Target, the N-terminal domain of a PadR transcription regulator from Bradyrhizobium sp. LTSP849: MISRLEELMLHIVLRGQGEATATDVQGQLSDAEGRERSFGAVFTTLDRMSAKKLVMWRKGTAQSRPGGRAPRLYEITGAGRAALDEAFRARQFASGFDAAPGLRGAKP

Starting binder, a nanobody (VHH) of 116 residues, numbered sequentially along its chain: QVQLQESGGGLVQAGGSLRLSCVASGRTISDYVMVWFRQAPGKERKFVAAIGFATTIYAESVKGRFTISRDNAKNTVHLQMNSLKPEDTAVYYCHSVYYLLGERYWGKGTQVTVSS

Here is the predicted structure of the unmutated complex.
């Protein structure tokens, strides 16, 4: 079972379609949470997720300027996708799918 | 904002088939878990099927008869309904779920009526 932070970051990496950088993840995570997260914290979490095989990365192209470093391009793995589905199943079970539409979880 | 539009409902005889579609506008559905629910007259809404990122989930009452699928290029999710029974009669709703980001959207529904 993945944490809520890991689940959110997996969604962001999935949205990136194999092209998400740590900076992309930082920006989208900050927007989603409504507060700024440091690059170091995001990078450390991505490394931990990579060690858990939830994501992988490849070296991108260093092409913007002389001396620029190639960014890591993160991609969700099959294990990452399965972890997202497991988290969804757990919430579905706990929430009771037989609730009437619009009466639970609806926002005004 | 995201809008969901269901289509493909109608009147069909028992044993027949229908294919429902749900087209999303505003955002791609590749980022969402997509769910079908149904509501019979006078009853509470019930889960039918969901399609996630690697797997699908079905209510026991529809397993083996219904198949959920998605076409991310067309921003559409489908529900293939085979071997229909009168108890499948209901309004079918498409629902998108993006719980961690607080985004939840419902379609307006499409009527399915199965006659004996």
């Amino acid at each position: 079972m993945i944490s809520r932070l890991e689940e959110l970051m997996l969604h962001i990496v999935l949205r990136g379609q194999g092209e998400a950088t740590a900076t992309d993840v930082q920006g989208q995570l900050s927007d989603a949470e409504g507060r700024e997260r440091s690059f170091g914290a995001v990078f450390t979490t991505l490394d931990r997720m990579s060690a858990k095989k939830l994501v992988m990365w490849r070296k991108g192209t260093a092409q913007s300027r002389p001396g620029g470093r190639a960014p890591r391009l993160y991609e969700i793995t099959g294990a990452g996708r399965a972890a997202l589905d497991e988290a969804f199943r757990a919430r579905q079970f706990a929430s009771g799918f037989d609730a009437a539409p619009g009466l639970r979880g609806a926002k005004p | 904002q995201v809008q969901l539009q269901e289509s493909g409902g109608g009147l069909v005889q028992a044993g027949g088939s229908l294919r429902l579609s749900c087209v999303a506008s505003g955002r791609t559905i590749s980022d969402y878990v997509m769910v079908w629910f149904r509501q019979a007259p006078g009853k509470e809404r019930k889960f039918v099927a969901a399609i996630g990122f690697a797997t699908t989930i079905y209510a026991e009452s529809v397993k083996g008869r219904f198949t959920i699928s998605r076409d991310n290029a067309k921003n559409t999710v489908h529900l293939q309904m085979n071997s229909l029974k009168p108890e499948d009669t209901a309004v079918y709703y498409c629902h998108s779920v993006y719980y961690l980001l607080g985004e939840r959207y419902w379609g307006k529904g499409t009527q399915v009526t199965v006659s004996s």

The site is mostly helical. It includes target E7, H11, L14 and R15, a stretch from target R81 to Q92 containing D85 and F88, and a loop bearing target F97. The nanobody meets the helices with its three CDR loops and the target loop with its framework. All structures and binding effects described here are computed, and none has been measured.

Design 1 makes the replacement G52K in CDR2, where the glycine only grazes target D85. Predicted affinity falls, and the complex cannot be modelled reliably. Lysine could in principle pair with the aspartate, but a long, charged side chain may be hard to accommodate so close to the helix.

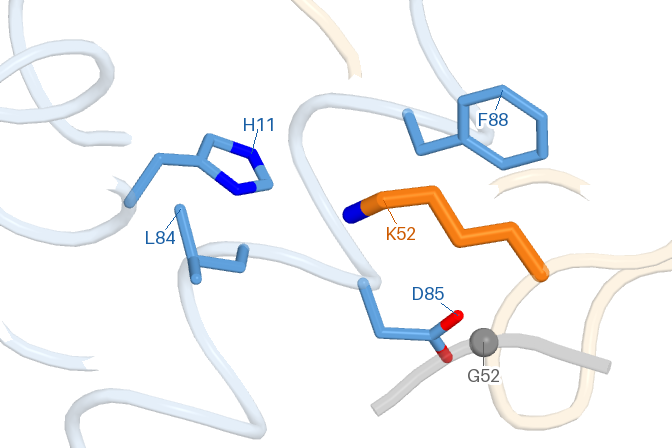
G52K with target H11, L84, D85 and F88; in close-ups the old side chain is gray, the new one orange and the target's residues blue. Each close-up shows one of several predicted models, with close polar atoms joined by dashes; the text goes by what most predictions agree on, which may be fewer bonds.

Design 2 tests I57T, at a CDR2 isoleucine that rests on target F88 and R89. Predicted affinity is about the same, and the replacement is not kept. The smaller threonine leaves F88 and hardly reaches R89. As the binder shifts, however, its T55 and Y99 gain hydrogen bonds to target R89 and E7, respectively, which may offset the lost packing.

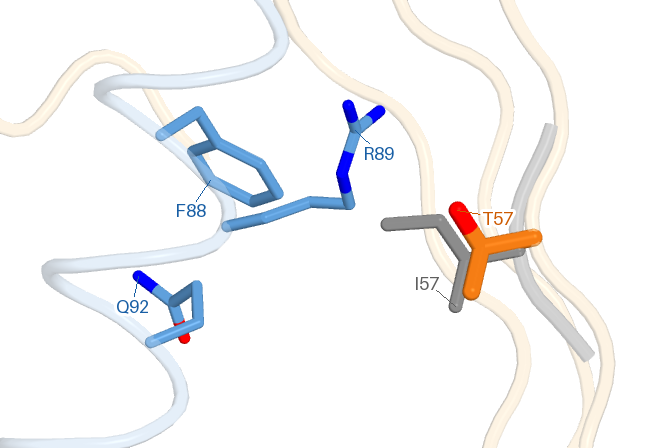
I57T with target F88, R89 and Q92.

Design 3 combines V35I, A54G and Y99L. V35 in CDR1 brushes target F97, A54 in CDR2 lies against target R81 and A82 and makes a backbone hydrogen bond to target D85, and Y99 in CDR3 contacts target F88 and R91. This design scores below the starting binder, with no dependable binding geometry. Trimming positions 54 and 99 may cost packing, but the three effects cannot be separated.

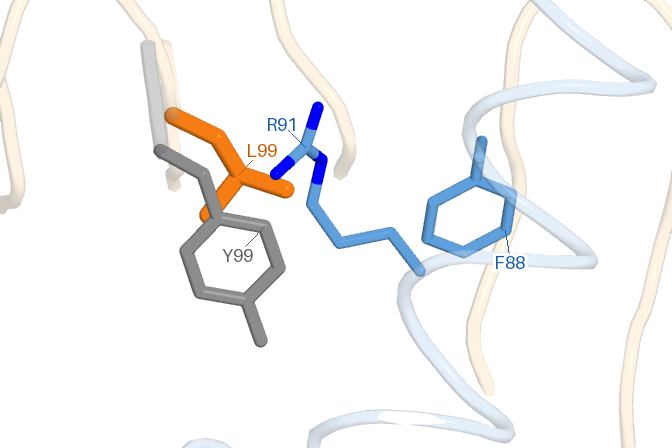
Y99L with target F88 and R91.

Design 4 introduces V33P, I57Y and G102N. V33 in CDR1 sits on target F88, I57 on target F88 and R89, and G102 in CDR3 has no stable contact. The modelled interface improves, making this the best design so far. P33 stays on F88, and N102 remains out of contact. Y57 keeps both packing partners and adds a hydrogen bond to target D85, while a shift brings binder F53 onto F88. Tyrosine plausibly helps by offering both a flat ring and a hydroxyl, although it is not tested alone here.

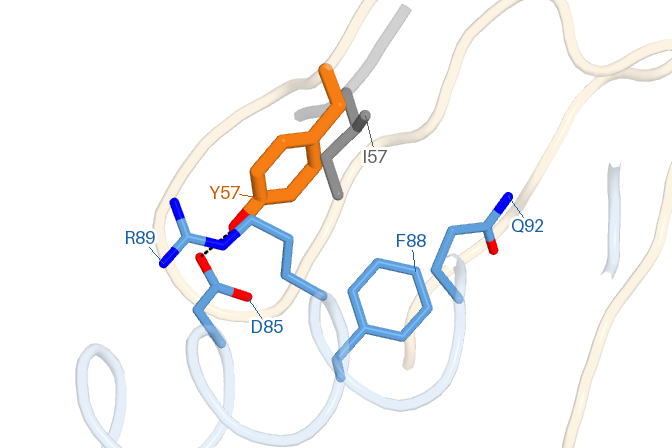
I57Y with target D85, F88, R89 and Q92.

In design 5 the replacements are F53Y, T55L and Y99D. F53 in CDR2 nestles among target H11, L14, L84, D85 and F88, T55 has a backbone hydrogen bond to D85, and Y99 now lies on target H11 and R91. The predicted effect is neutral, and none of the three is retained. Y53 preserves the packing and hydrogen-bonds to H11, but loses a backbone bond to target R81. L55 keeps the bond to D85. D99 forms a salt bridge with R91 but sits near the similarly charged target E7, so gains and losses may cancel.

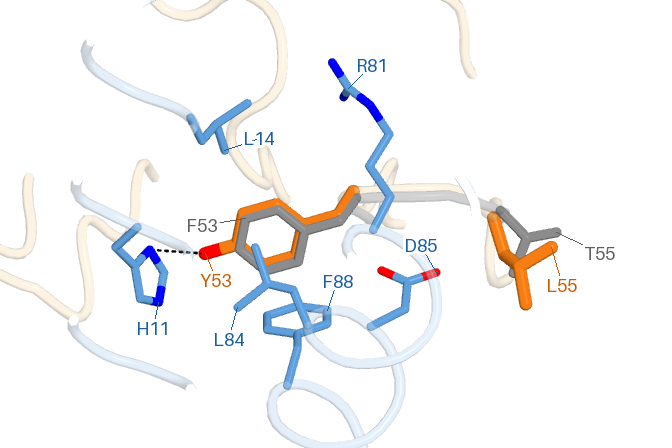
F53Y and T55L with target H11, L14, R81, L84, D85 and F88.

Design 6 brings together G52K, T55S and Y57R. G52 lightly touches target D85 and F88, T55 has its backbone bond to D85, and Y57 bonds to D85 while lying over target F88 and R89. Predicted affinity is far lower than for the best design so far, and the placement of the binder is uncertain. G52K is already unfavorable alone in design 1, and an arginine at 57 may add repulsion from R89.

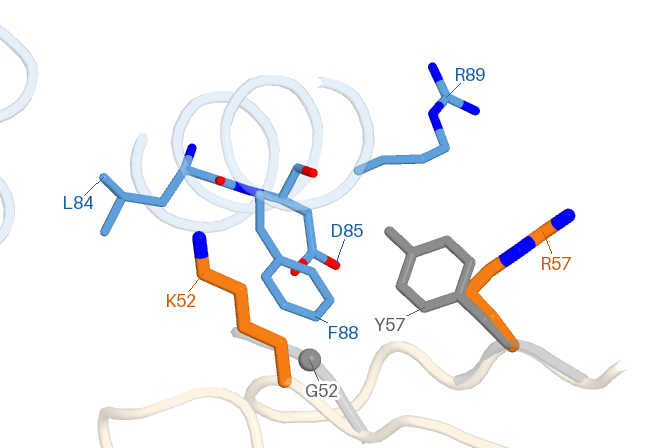
Y57R and G52K laid onto the earlier design's pose, with target L84, D85, F88 and R89.

Design 7 alters CDR1 with S30R, D31N and Y32P. S30 has no lasting contact, D31 leans on target L14, and Y32 just reaches target R15. The predicted effect is strongly negative, and no trustworthy complex emerges. These modest contacts explain little. Added positive charge near the target's arginines or a proline distorting the loop could be responsible.

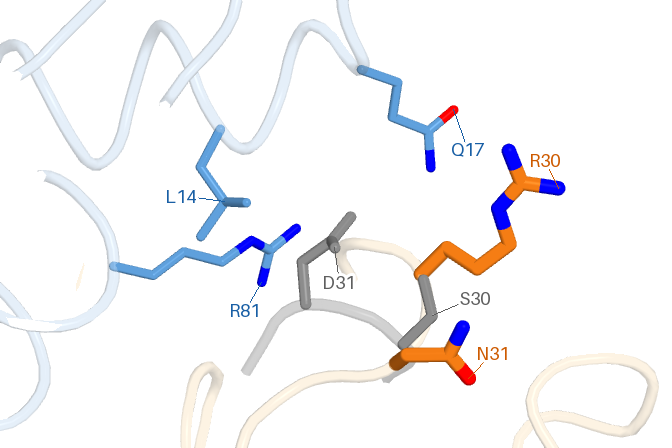
D31N and S30R laid onto the earlier design's pose, with target L14, Q17 and R81.

Design 8 makes the single replacement Y57A, at the tyrosine that bonds to target D85 and covers target F88 and R89. Predicted affinity falls, and the model no longer settles on a binding mode. Alanine supplies neither the ring nor the hydroxyl, which suggests that Y57 contributes in this background.

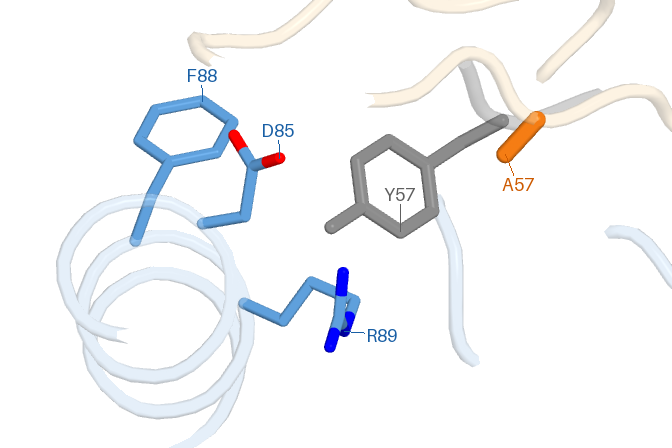
Y57A with target D85, F88 and R89.

Design 9 carries P33D, L100I and Y105K. P33 rests on target F88, L100 in CDR3 contacts target H11, I12 and R15, and Y105 has no persistent partner. It scores far below the best design so far and cannot be positioned with confidence. A carboxylate against the F88 ring is a likely cost, though the other two replacements may share the blame.

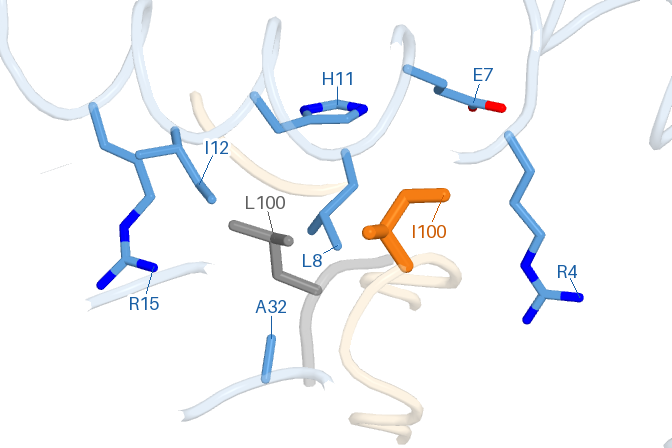
L100I with target R4, E7, L8, H11, I12, R15 and A32.

Design 10 tests F53I, at the ring held among target H11, L14, L84, D85 and F88. The modelled interface deteriorates. Isoleucine touches target L14, R81 and L84 and keeps the backbone bond to D85, but no longer reaches H11 or F88. The binder shifts, and its A54 loses packing on R81 and D85. Hydrophobicity alone seems insufficient, as phenylalanine and tyrosine both span a pocket that isoleucine only partly fills.

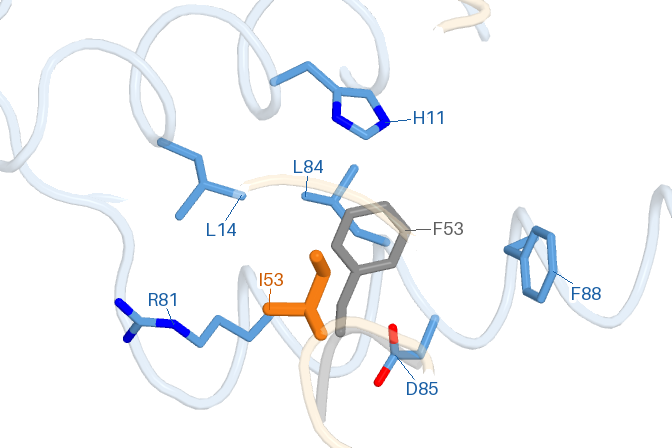
F53I with target H11, L14, R81, L84, D85 and F88.

Design 11 places G52R at the glycine that skims target D85 and F88. Predicted affinity drops sharply, with no credible arrangement of the two chains. As with lysine, the nearby aspartate apparently cannot compensate for a long, positive side chain in a confined space close to target R89.

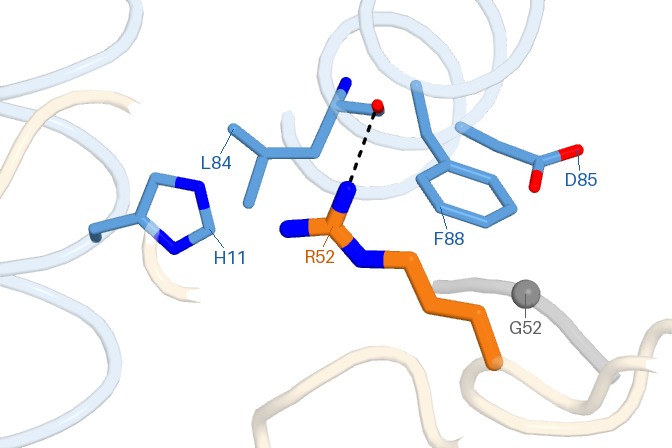
G52R with target H11, L84, D85 and F88.

Design 12 combines D31M, F53W, A54H and Y57H. D31 touches target L14, F53 fills its pocket, A54 lies against target R81 and D85, and Y57 engages target D85, F88 and R89. The predicted effect is strongly negative, and the complex is poorly defined. Larger side chains at 53 and 54 may push the CDR2 backbone away from D85, but no single replacement can be held responsible.

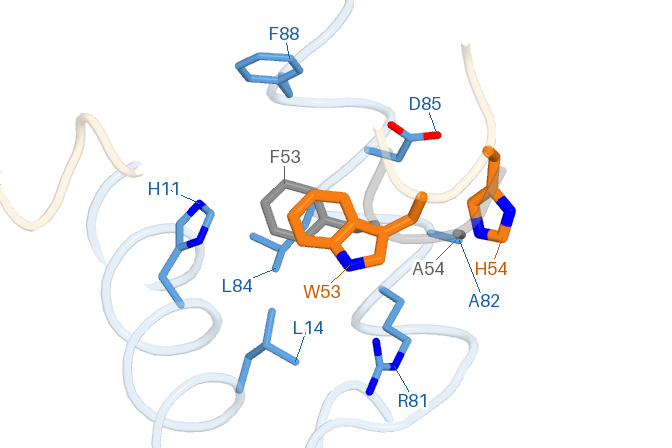
F53W and A54H with target H11, L14, R81, A82, L84, D85 and F88.

Design 13 makes the replacement G52L, again where glycine has only slight contact with target D85 and F88. Predicted affinity rises greatly, and this becomes the best design so far. Leucine presses against target D85, F88 and R89, and with a shift of the binder its F53 regains packing on target R81. Position 52 evidently has room for a side chain. Compact, nonpolar leucine probably fills the gap beside F88 without the cost of burying a charge, as lysine or arginine would have to.

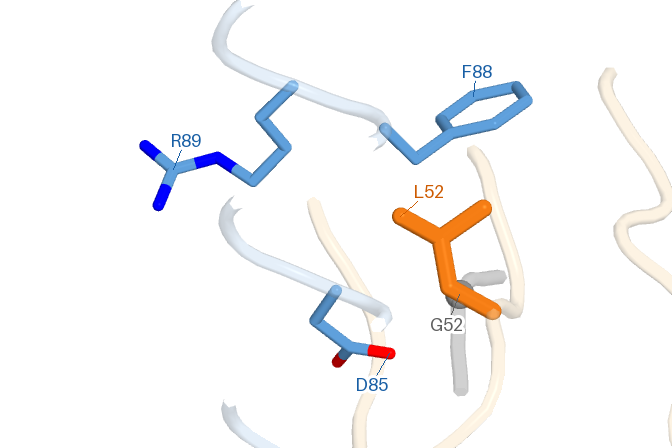
G52L with target D85, F88 and R89.

Design 14 introduces Y32D, Y99I and L101T. Y32 now rests on target R15, which L101 in CDR3 only brushes. Y99 hydrogen-bonds to target R4 and R91 and lies against target E7, L8, H11 and R91. Predicted affinity is much lower, and no reliable complex is obtained. Isoleucine cannot make the tyrosine's side-chain hydrogen bonds and threonine offers less nonpolar surface than leucine, but the cause is unresolved.

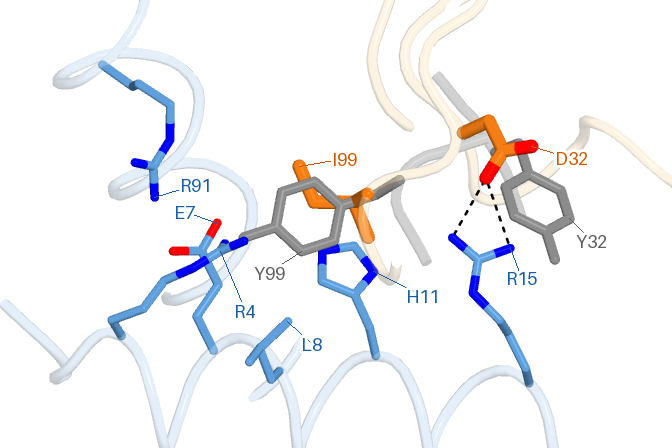
Y99I and Y32D with target R4, E7, L8, H11, R15 and R91.

Design 15 pairs Y32D and Y99I, at the same two tyrosines, with T55G and R104Q. T55 has its backbone bond to target D85, and R104 in CDR3 has no steady partner. This design scores above the best design so far and takes its place. D32 only grazes target H11 and R15, G55 keeps the backbone bond, I99 packs against target E7, H11 and F88, and Q104 stays out of contact. The binder shifts so that its L101 meets target A32. Y32D and Y99I are therefore tolerated in this combination. The contrast with design 14 could reflect keeping L101, adding T55G or R104Q, or some mixture of these.

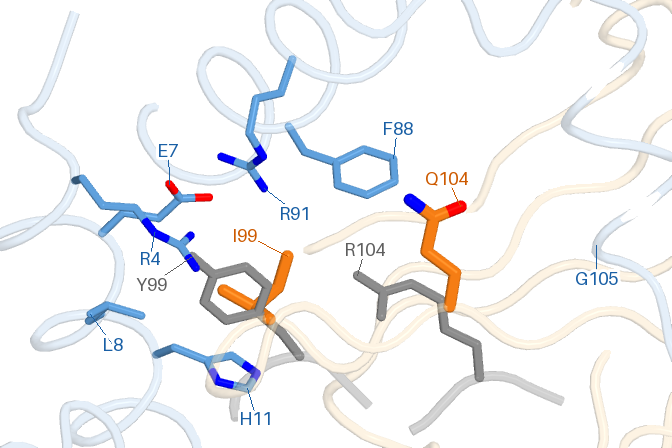
Y99I and R104Q with target R4, E7, L8, H11, F88, R91 and G105.

Design 16 tests D31S, where the aspartate contacts target L14 and R15 and has a backbone hydrogen bond to target H11. Predicted affinity is essentially unchanged, and D31 is kept. Serine retains only the L14 contact, suggesting that the others add little.

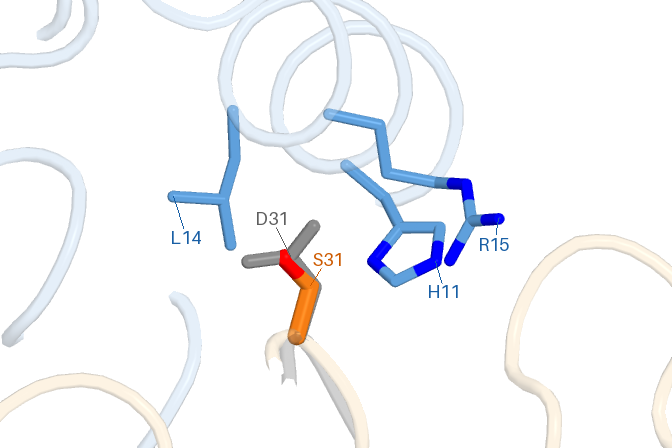
D31S with target H11, L14 and R15.

The best design overall is design 15, which carries Y32D, V33P, G52L, T55G, I57Y, Y99I, G102N and R104Q. Its predicted affinity is far higher than that of the starting binder, and its interface is modelled with confidence.

Final sequence: QVQLQESGGGLVQAGGSLRLSCVASGRTISDDPMVWFRQAPGKERKFVAAILFAGTYYAESVKGRFTISRDNAKNTVHLQMNSLKPEDTAVYYCHSVYILLNEQYWGKGTQVTVSS

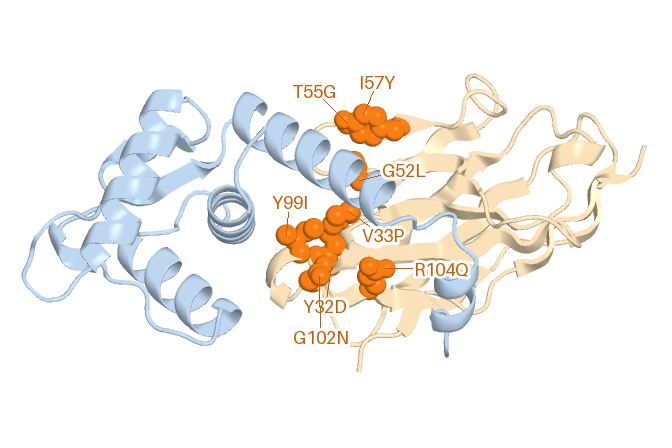
The whole final complex, with the target pale blue, the binder pale orange and side chains that differ from the start as orange spheres.

The predictions favor a binder that anchors CDR2 on target D85 and surrounds target F88 with nonpolar side chains. The strongest evidence supports leucine at binder position 52, a phenylalanine-sized ring at 53 between target H11, L14 and L84, and tyrosine at 57, bonding to D85 and lying along target R89. The backbone of binder residues 53 to 55 also bonds to D85, so position 55 appears to need no particular side chain. Binder P33, V35, V97 and I99 complete the packing on F88, L100 and L101 reach target A32, and framework F37 meets target F97, although none of these is tested singly.

The predictions disfavor lysine or arginine at 52, isoleucine at 53 and alanine at 57. Charge at 33, bulk at 54 and proline at 32 are also suspect, but only on the evidence of combined replacements.